The target is an ImmA/IrrE family metallo-endopeptidase from a Peptococcaceae bacterium.

Target sequence: MIQLHWAINRAFEVLEKYDLWDTYVGLRQLRMICDNQDVYYTTFPFRGRIRERYVRTSDDIKVLTVDRRALGDTAMHKHLIAHGLGHHFLHQGNHCHLHTLYLDKQEIEAEQFAAVLLVPPGVLRSEDSWTPKKIALRCRVPTNVAARRFRIMERVGM

Starting minibinder sequence: MSLKEELREVLKRVVKKAGFKLSDEEIDEIAEVVSKIMASKISIDSIAVLIVFYIRLLNEDSGNDEPSAEVLKALVKKVFEEL

The two are predicted to dock like this:
Amino acid sequence: MIQLHWAINRAFEVLEKYDLWDTYVGLRQLRMICDNQDVYYTTFPFRGRIRERYVRTSDDIKVLTVDRRALGDTAMHKHLIAHGLGHHFLHQGNHCHLHTLYLDKQEIEAEQFAAVLLVPPGVLRSEDSWTPKKIALRCRVPTNVAARRFRIMERVGM
Amino acid sequence: MSLKEELREVLKRVVKKAGFKLSDEEIDEIAEVVSKIMASKISIDSIAVLIVFYIRLLNEDSGNDEPSAEVLKALVKKVFEEL
């Protein structure tokens, strides 16, 4: 659980900063976070298996690019933005995009961040019985994200 | 000449010199995205990073041989300075 601890805490900090602790986090909220963080959001016709990419230049130009094919699937679209914001909040300031040595760990951290950001603790506290399926429907997230969030709730209690 | 048109010209020269192909539509997509990001003044280095970034997104899974990101970035900067 070592690698999950600080990514989860960072997501909590972001939820508090933007007053999202007990609200639905939709595309509008995610785009507001991008705008406030000076992260330029755009779409592009990706070709391979990758559907989202975050890049930060030496001039501190921050760009989050989402695959145009995902725009018709709100759950996937939200997931891609939240994942890219994970890289922004967790990996900002210490590394440029050239630090690929920790790629697998960084992807896990970004996924944990995204699951918490998209399914805030206050939303989960509103009921006593959750399943991954119920989380996915209530918060409009992909099933794998909901399953991850469910496991986080079991381990951390929120 | 608009920024987008300038970027289109840079891209045409880069792909020709680098020995791979992008369609006119692919070049337009990269030029459009990068020109919109440049709402404020940014360095040629950042422009080159962004251009190479989008080229590689288009070439992912293509199986085509393309120069390394470092080679492409240097080429973009060189072509930009020639204009």

The structures and the effects of every mutation are computed predictions, not measurements.

Variant 1 carries Lys36→Trp/Leu50→Ile/Glu60→Met. In the starting binder, Lys36 grazes target Tyr40, Leu50 rests on target Thr57, and Glu60 lies against target loop residues Gly48 and Ile50. Predicted binding is much weaker, and the starting design remains the running best. The tryptophan packs against Tyr40, the isoleucine keeps Thr57, and the methionine reaches target Ile50, Arg53 and His99. However, binder Glu26, Val33 and Asp61 lose packing contacts, suggesting that the new side chains disturb the wider fit.

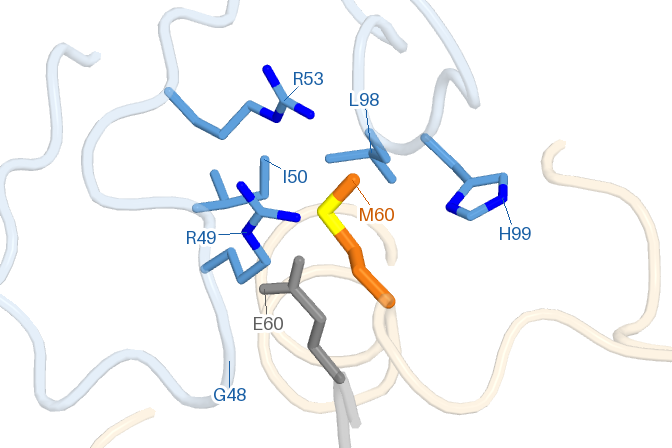
Glu60→Met near target Gly48, Ile50, Arg53 and His99, with the old side chain gray, the new one orange and target residues blue. In every panel, a dashed line is a polar contact in that particular model; the text goes by what most predictions agree on, which may be fewer bonds.

Variant 2 is Glu26→Gln/Ser43→Asn/Asp61→Leu. Glu26, in helix 2, forms a salt bridge with target Arg47; in the binder's loops, Ser43 hydrogen-bonds to target Asp59 and Asp61 touches target Gly48. Predicted binding is essentially unchanged, and the mutations are not kept. Gln26 only brushes Arg47, Asn43 retains a hydrogen bond to Asp59, and Leu61 has no stable partner. New packing of binder Val33 and Met38 against target Thr42 and Ile61 may offset the lost salt bridge.

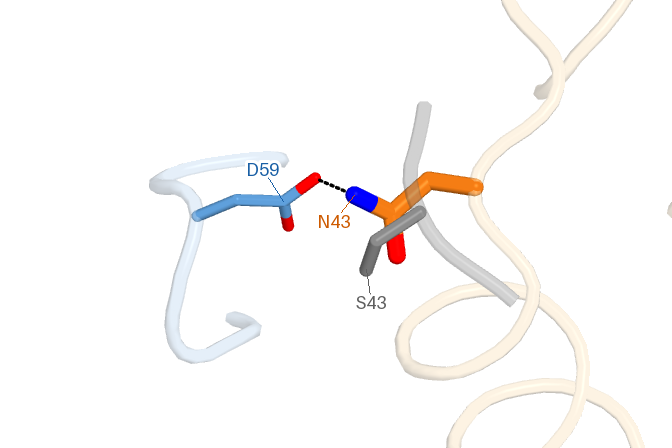
Ser43→Asn beside target Asp59.

Variant 3 combines Glu29→Pro/Lys36→Met/Glu60→Ala. Glu29, in helix 2, touches target Pro45 and pairs with target Arg68, while Lys36 and Glu60 lie by target Tyr40 and the Gly48 loop. The variant is predicted to bind far more weakly. Pro29 contacts target Phe44 and Pro45 but cannot form the salt bridge, Met36 still only grazes Tyr40, and Ala60 loses the loop. Proline also lacks a backbone amide hydrogen and may strain the helix.

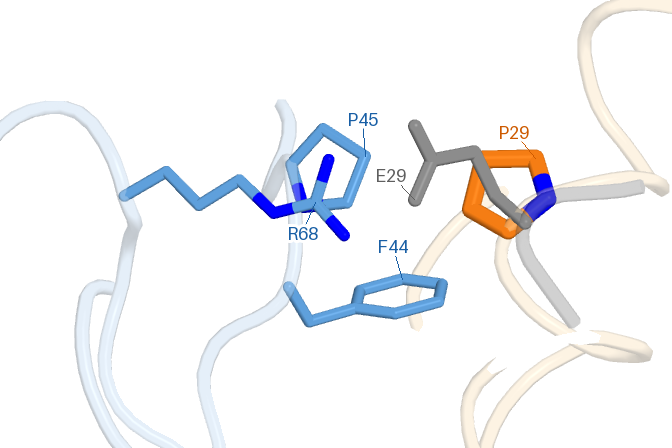
Glu29→Pro with target Phe44, Pro45 and Arg68.

Variant 4 introduces Tyr54→Phe/Leu57→Phe/Glu60→Lys. In helix 3, Tyr54 lies against target Phe44 and hydrogen-bonds to target Thr65, and Leu57 contacts target Phe44, Phe46 and Arg53; Glu60 meets the target's Gly48 loop. Much weaker predicted binding follows, with no reliable placement of the binder. Loss of the tyrosine hydroxyl, extra bulk at position 57 and a positive charge near target arginines are all plausible causes.

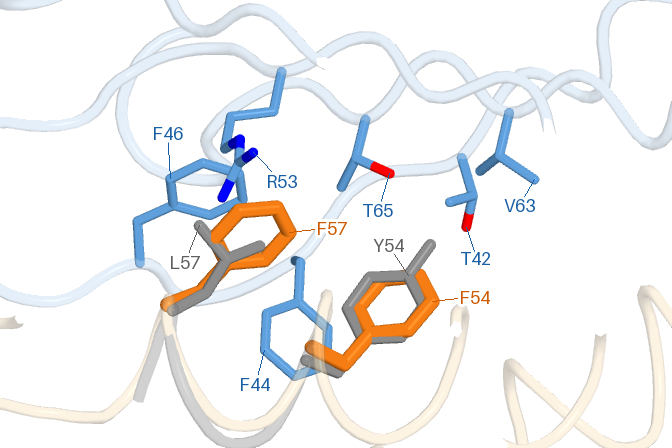
Leu57→Phe and Tyr54→Phe among target Phe44, Phe46, Arg53 and Thr65.

Variant 5 alters helix 2 with Glu29→Asn/Ile30→Leu/Val33→Phe. Glu29 pairs with target Arg68, and Ile30 and Val33 both rest on target Phe44. Predicted binding is far weaker, and the binder's position becomes uncertain. Asparagine cannot supply the salt bridge, and a phenyl ring may not fit where valine sits, although no mutation is tested alone.

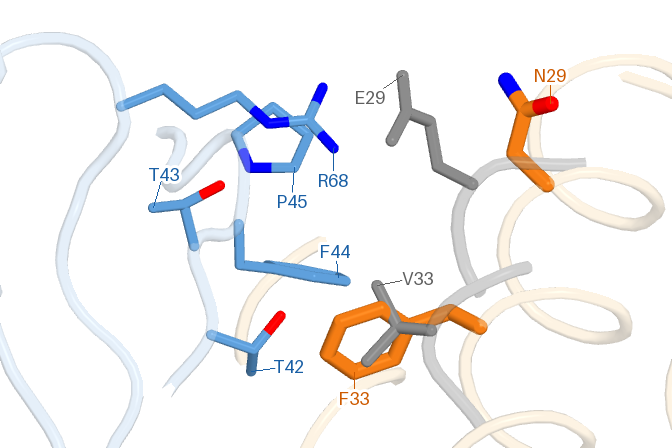
Val33→Phe and Glu29→Asn near target Thr42, Phe44, Pro45 and Arg68.

Variant 6 carries Glu26→Arg/Leu50→Thr/Glu60→Asp, at residues touching target Arg47, Thr57 and the Gly48 loop, respectively. The combination greatly weakens predicted binding and yields no dependable arrangement of the complex. Arg26 might repel target Arg47, while threonine offers less hydrophobic surface than leucine and aspartate has less reach than glutamate.

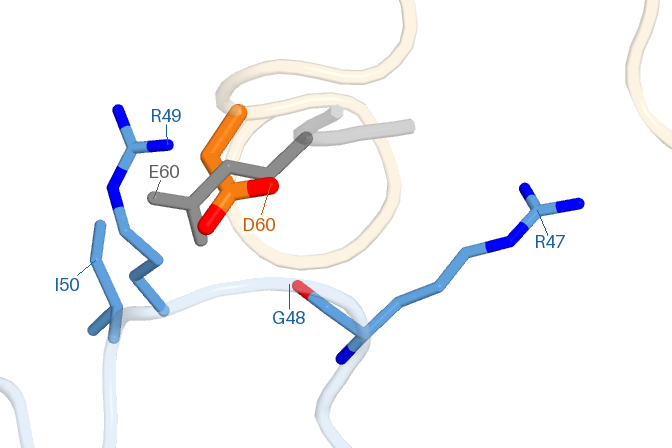
Glu60→Asp beside target Arg47, Gly48, Arg49 and Ile50.

Variant 7 changes loop residues with Ala39→Gln/Ser43→His/Asp61→Leu. Ala39 has no regular target contact, Ser43 hydrogen-bonds to target Asp59, and Asp61 touches target Gly48. Predicted binding is stronger, and this variant becomes the running best. Gln39 remains free, His43 packs against Asp59, and Leu61 skims target Gly48 and Arg49. Binder Val33 and Met38 gain target Thr42 and Ile61, and binder Glu60 forms a salt bridge with target Arg53, though some other packing is lost. Variant 2 shares Leu61 and the same packing gains without improving, so the benefit may depend on His43, Gln39 or the retained Glu26.

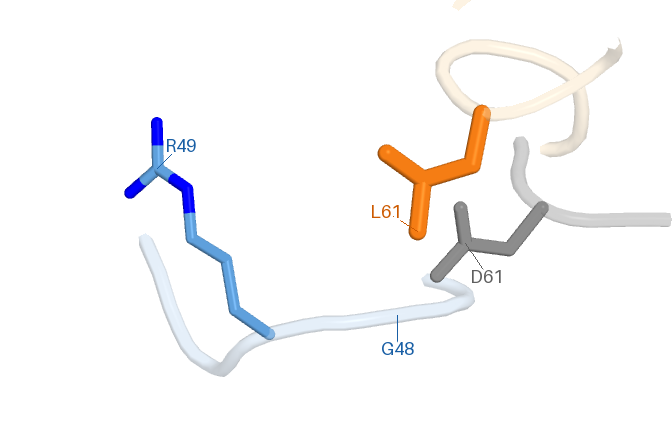
Asp61→Leu next to target Gly48 and Arg49.

Variant 8 adds Leu22→Lys/Tyr54→Arg/Leu58→Phe to that design. Leu22 brushes target Arg47, Tyr54 engages target Phe44 and Thr65, and Leu58 rests on Phe44 while its backbone hydrogen-bonds to Arg47. Binding is predicted to be much weaker, and the new contacts cannot be assigned reliably. Arginine at position 54 would put a charge into a largely hydrophobic patch, which Phe58 may also crowd.

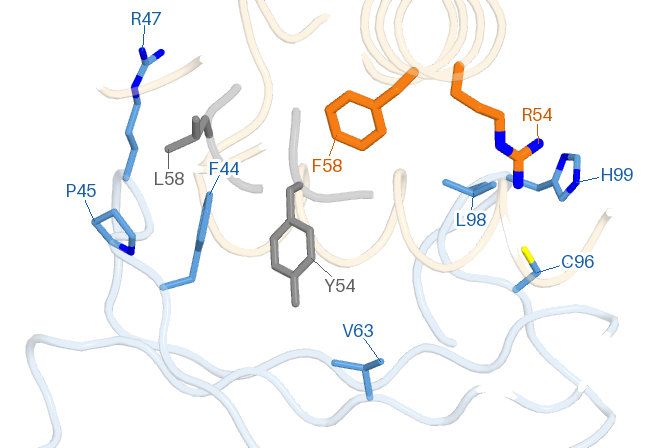
Tyr54→Arg and Leu58→Phe, overlaid on the earlier design's pose, near target Phe44, Arg47 and Val63.

Variant 9 is Ile37→Asn/Leu58→Glu/Glu70→Arg. Ile37, in helix 2, sits against target Tyr40 and Val63, Leu58 contacts target Phe44 and Arg47, and Glu70 in helix 4 has no consistent partner. The result is far weaker predicted binding, without a well-defined docking position. Two hydrophobic contact residues become polar or charged, and burying such groups against nonpolar side chains is probably costly.

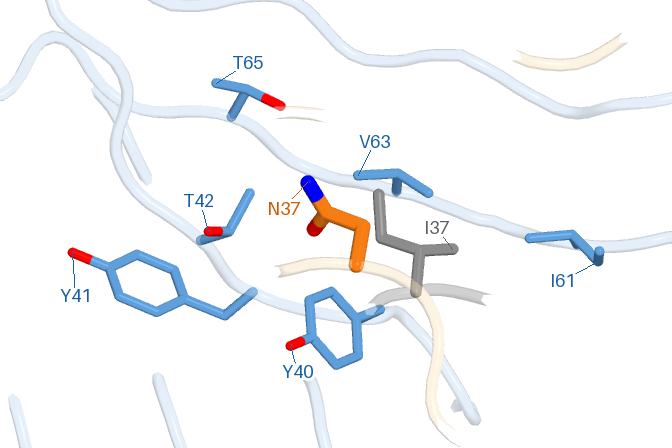
Ile37→Asn, superimposed on the earlier design's pose, with target Tyr40, Ile61 and Val63.

Variant 10 combines Ile37→Leu/Glu70→Leu/Lys73→Arg. Ile37 contacts target Tyr40 and Val63, Glu70 is unengaged, and Lys73 lightly touches target Leu98. Predicted binding is weaker. Leu37 keeps both partners, and neither Leu70 nor Arg73 holds a contact, but the binder shifts. Despite new hydrogen bonds to the target loop, binder Val33 and Leu57 leave target Phe44, and binder Glu60 loses its salt bridge to target Arg53. The branching of residue 37 may help set how the binder sits.

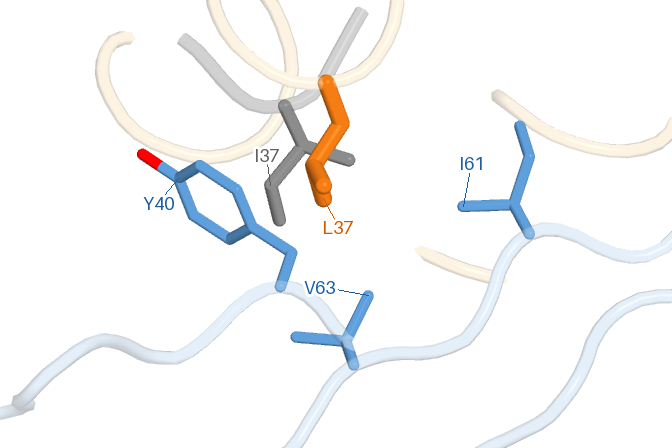
Ile37→Leu with target Tyr40, Ile61 and Val63.

Variant 11 introduces Ile37→Val/Ser46→Ala/Leu57→Tyr. Ile37 meets target Tyr40 and Val63, Ser46 in helix 3 hydrogen-bonds to target Thr57 and Asp59, and Leu57 lies among target Phe44, Phe46 and Arg53. Predicted binding weakens sharply, leaving the geometry of the complex unresolved. Valine fills less space, alanine removes the bonding hydroxyl, and tyrosine may be too large for the leucine site; any of these could contribute.

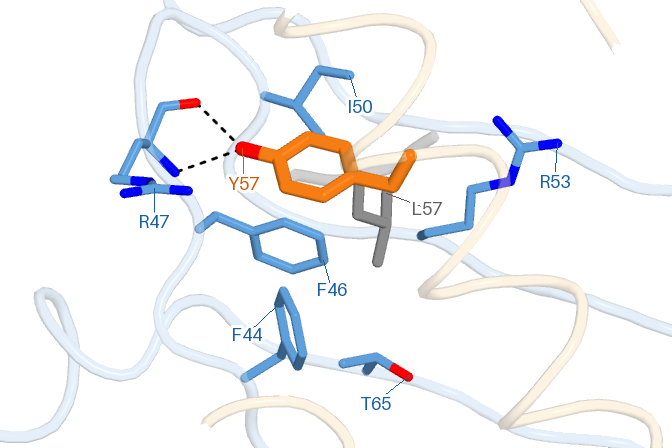
Leu57→Tyr among target Phe44, Phe46, Ile50 and Arg53.

Variant 12 carries Leu22→Asp/Tyr54→Met/Ala69→Val. Leu22 and Ala69 make glancing contact with target Arg47 and His99, whereas Tyr54 sits against target Phe44 and Thr65. This design is predicted to bind much more weakly, and no trustworthy pose emerges. All three variants that replace Tyr54 fare this way, suggesting that its ring and hydroxyl matter, though each also has other mutations.

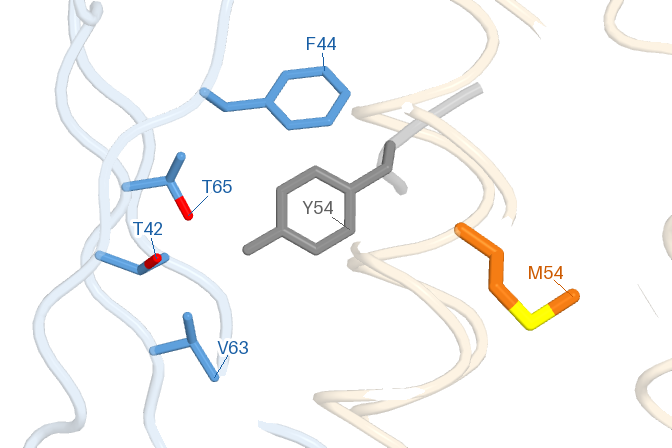
Tyr54→Met, overlaid on the earlier design's pose, with target Thr42, Phe44, Val63 and Thr65.

Variant 13 is Ala18→Glu/His43→Asn/Glu60→Gly. Ala18, in helix 1, has no stable target contact, His43 touches target Asp59, and Glu60 now forms salt bridges with target Arg51 and Arg53. Predicted binding stays about level, so variant 7 remains the running best. Asn43 hydrogen-bonds to Asp59, and Glu18 and Gly60 are unengaged. Binder Ser46 loses its hydrogen bond to target Thr57, but a new one joins the backbones of binder Leu57 and target Arg47, perhaps compensating for the losses.

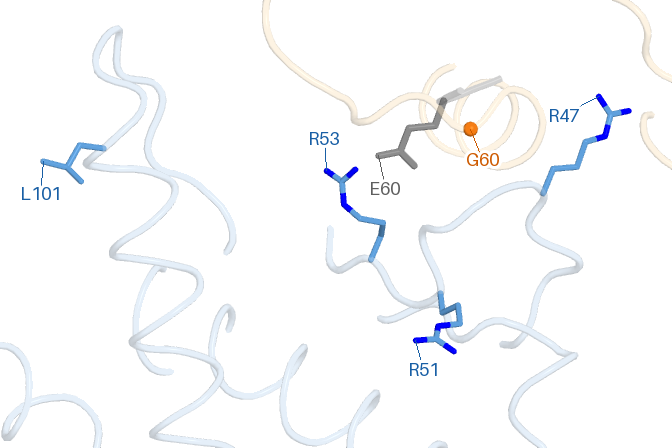
Glu60→Gly near target Arg47, Arg51 and Arg53.

Variant 14 combines Lys16→Arg/Val49→Thr/Phe53→Thr. Lys16, in helix 1, has no regular partner; in helix 3, Val49 touches target Thr57 and Leu98, and Phe53 lies on target Arg53 and Val55. Stronger predicted binding makes this the running best. Arg16 stays free, while the threonines at 49 and 53 keep target Thr57 and Val55, respectively. Binder Leu57 gains target Ile50, and binder Glu60 trades its salt bridge with target Arg53 for packing against target Gly48 and a hydrogen bond to the backbone of target Arg49. A smaller residue at binder position 53 may let helix 3 settle better against the target's strands, but its effect is not isolated.

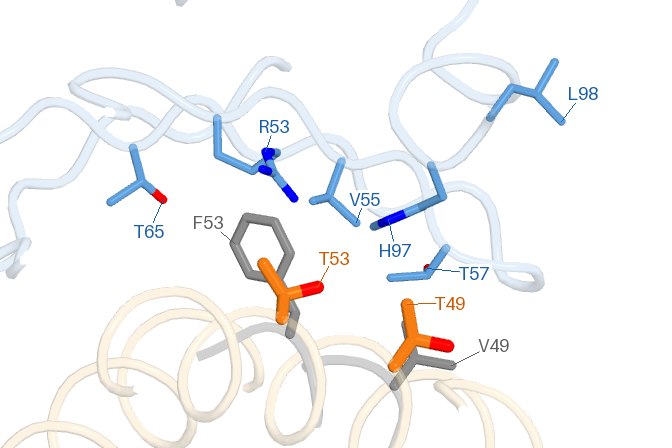
Phe53→Thr and Val49→Thr with target Arg53, Val55, Thr57 and Leu98.

Variant 15 introduces Lys41→Arg/His43→Asn/Glu60→Gly, all in loops. Lys41 grazes target Asp59 and Ile61, His43 rests on Asp59, and Glu60 hydrogen-bonds to the backbone of target Arg49 and Ile50. There is little change in predicted binding, and the mutations are not carried forward. Arg41 packs against Ile61, Asn43 keeps Asp59, and Gly60 releases the loop. The backbone hydrogen bond between binder Leu57 and target Arg47 reappears and may again balance the lost contacts.

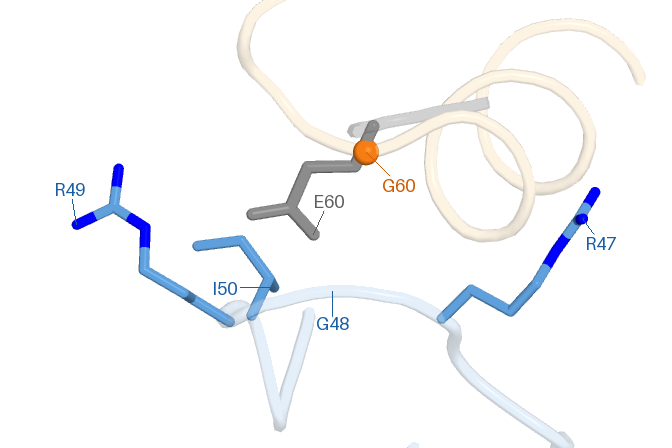
Glu60→Gly beside target Arg47, Gly48, Arg49 and Ile50.

The best design overall is variant 14, which differs from the start by Lys16→Arg/Ala39→Gln/Ser43→His/Val49→Thr/Phe53→Thr/Asp61→Leu. Its predicted binding is much stronger than that of the starting design, and its interface is modelled with confidence.

Final sequence: MSLKEELREVLKRVVRKAGFKLSDEEIDEIAEVVSKIMQSKIHIDSIATLIVTYIRLLNELSGNDEPSAEVLKALVKKVFEEL

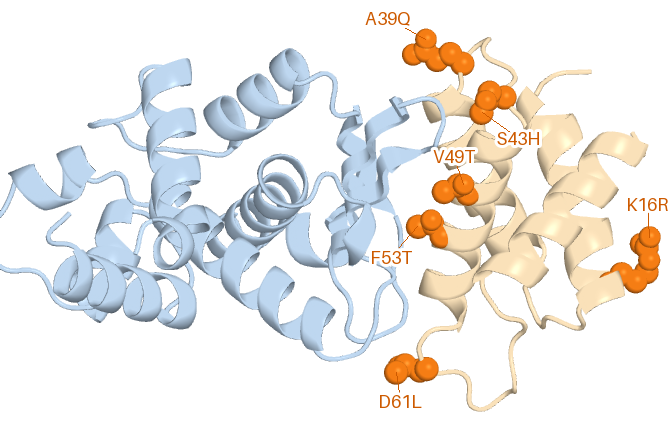
The whole final complex, with the target pale blue, the binder pale orange and side chains that differ from the start as orange spheres.

The predictions favor a binder that covers the target's strands and its Phe44 and Phe46 with closely fitted hydrophobic side chains: Ile30, Val33 and Ile37 from helix 2, and Tyr54, Leu57 and Leu58 from helix 3. Polar contacts complete the fit. Binder Tyr54 hydrogen-bonds to target Thr65, binder Asp45 and Ser46 engage target Thr57 through Asp59, and the acidic binder residues Glu26 and Glu29 pair with target Arg47 and Arg68. Compact threonines suit binder positions 49 and 53, while loop positions 43, 60 and 61 tolerate varied chemistry.

Because mutations are always tested together, the cautions are inferences. The predictions disfavor replacing Tyr54, placing aromatic rings at binder positions 33, 57 or 58, putting polar side chains at 37 or 58, and introducing proline into helix 2. They also argue against positive charge at binder positions 26 and 60, which face the target's arginine-rich loop.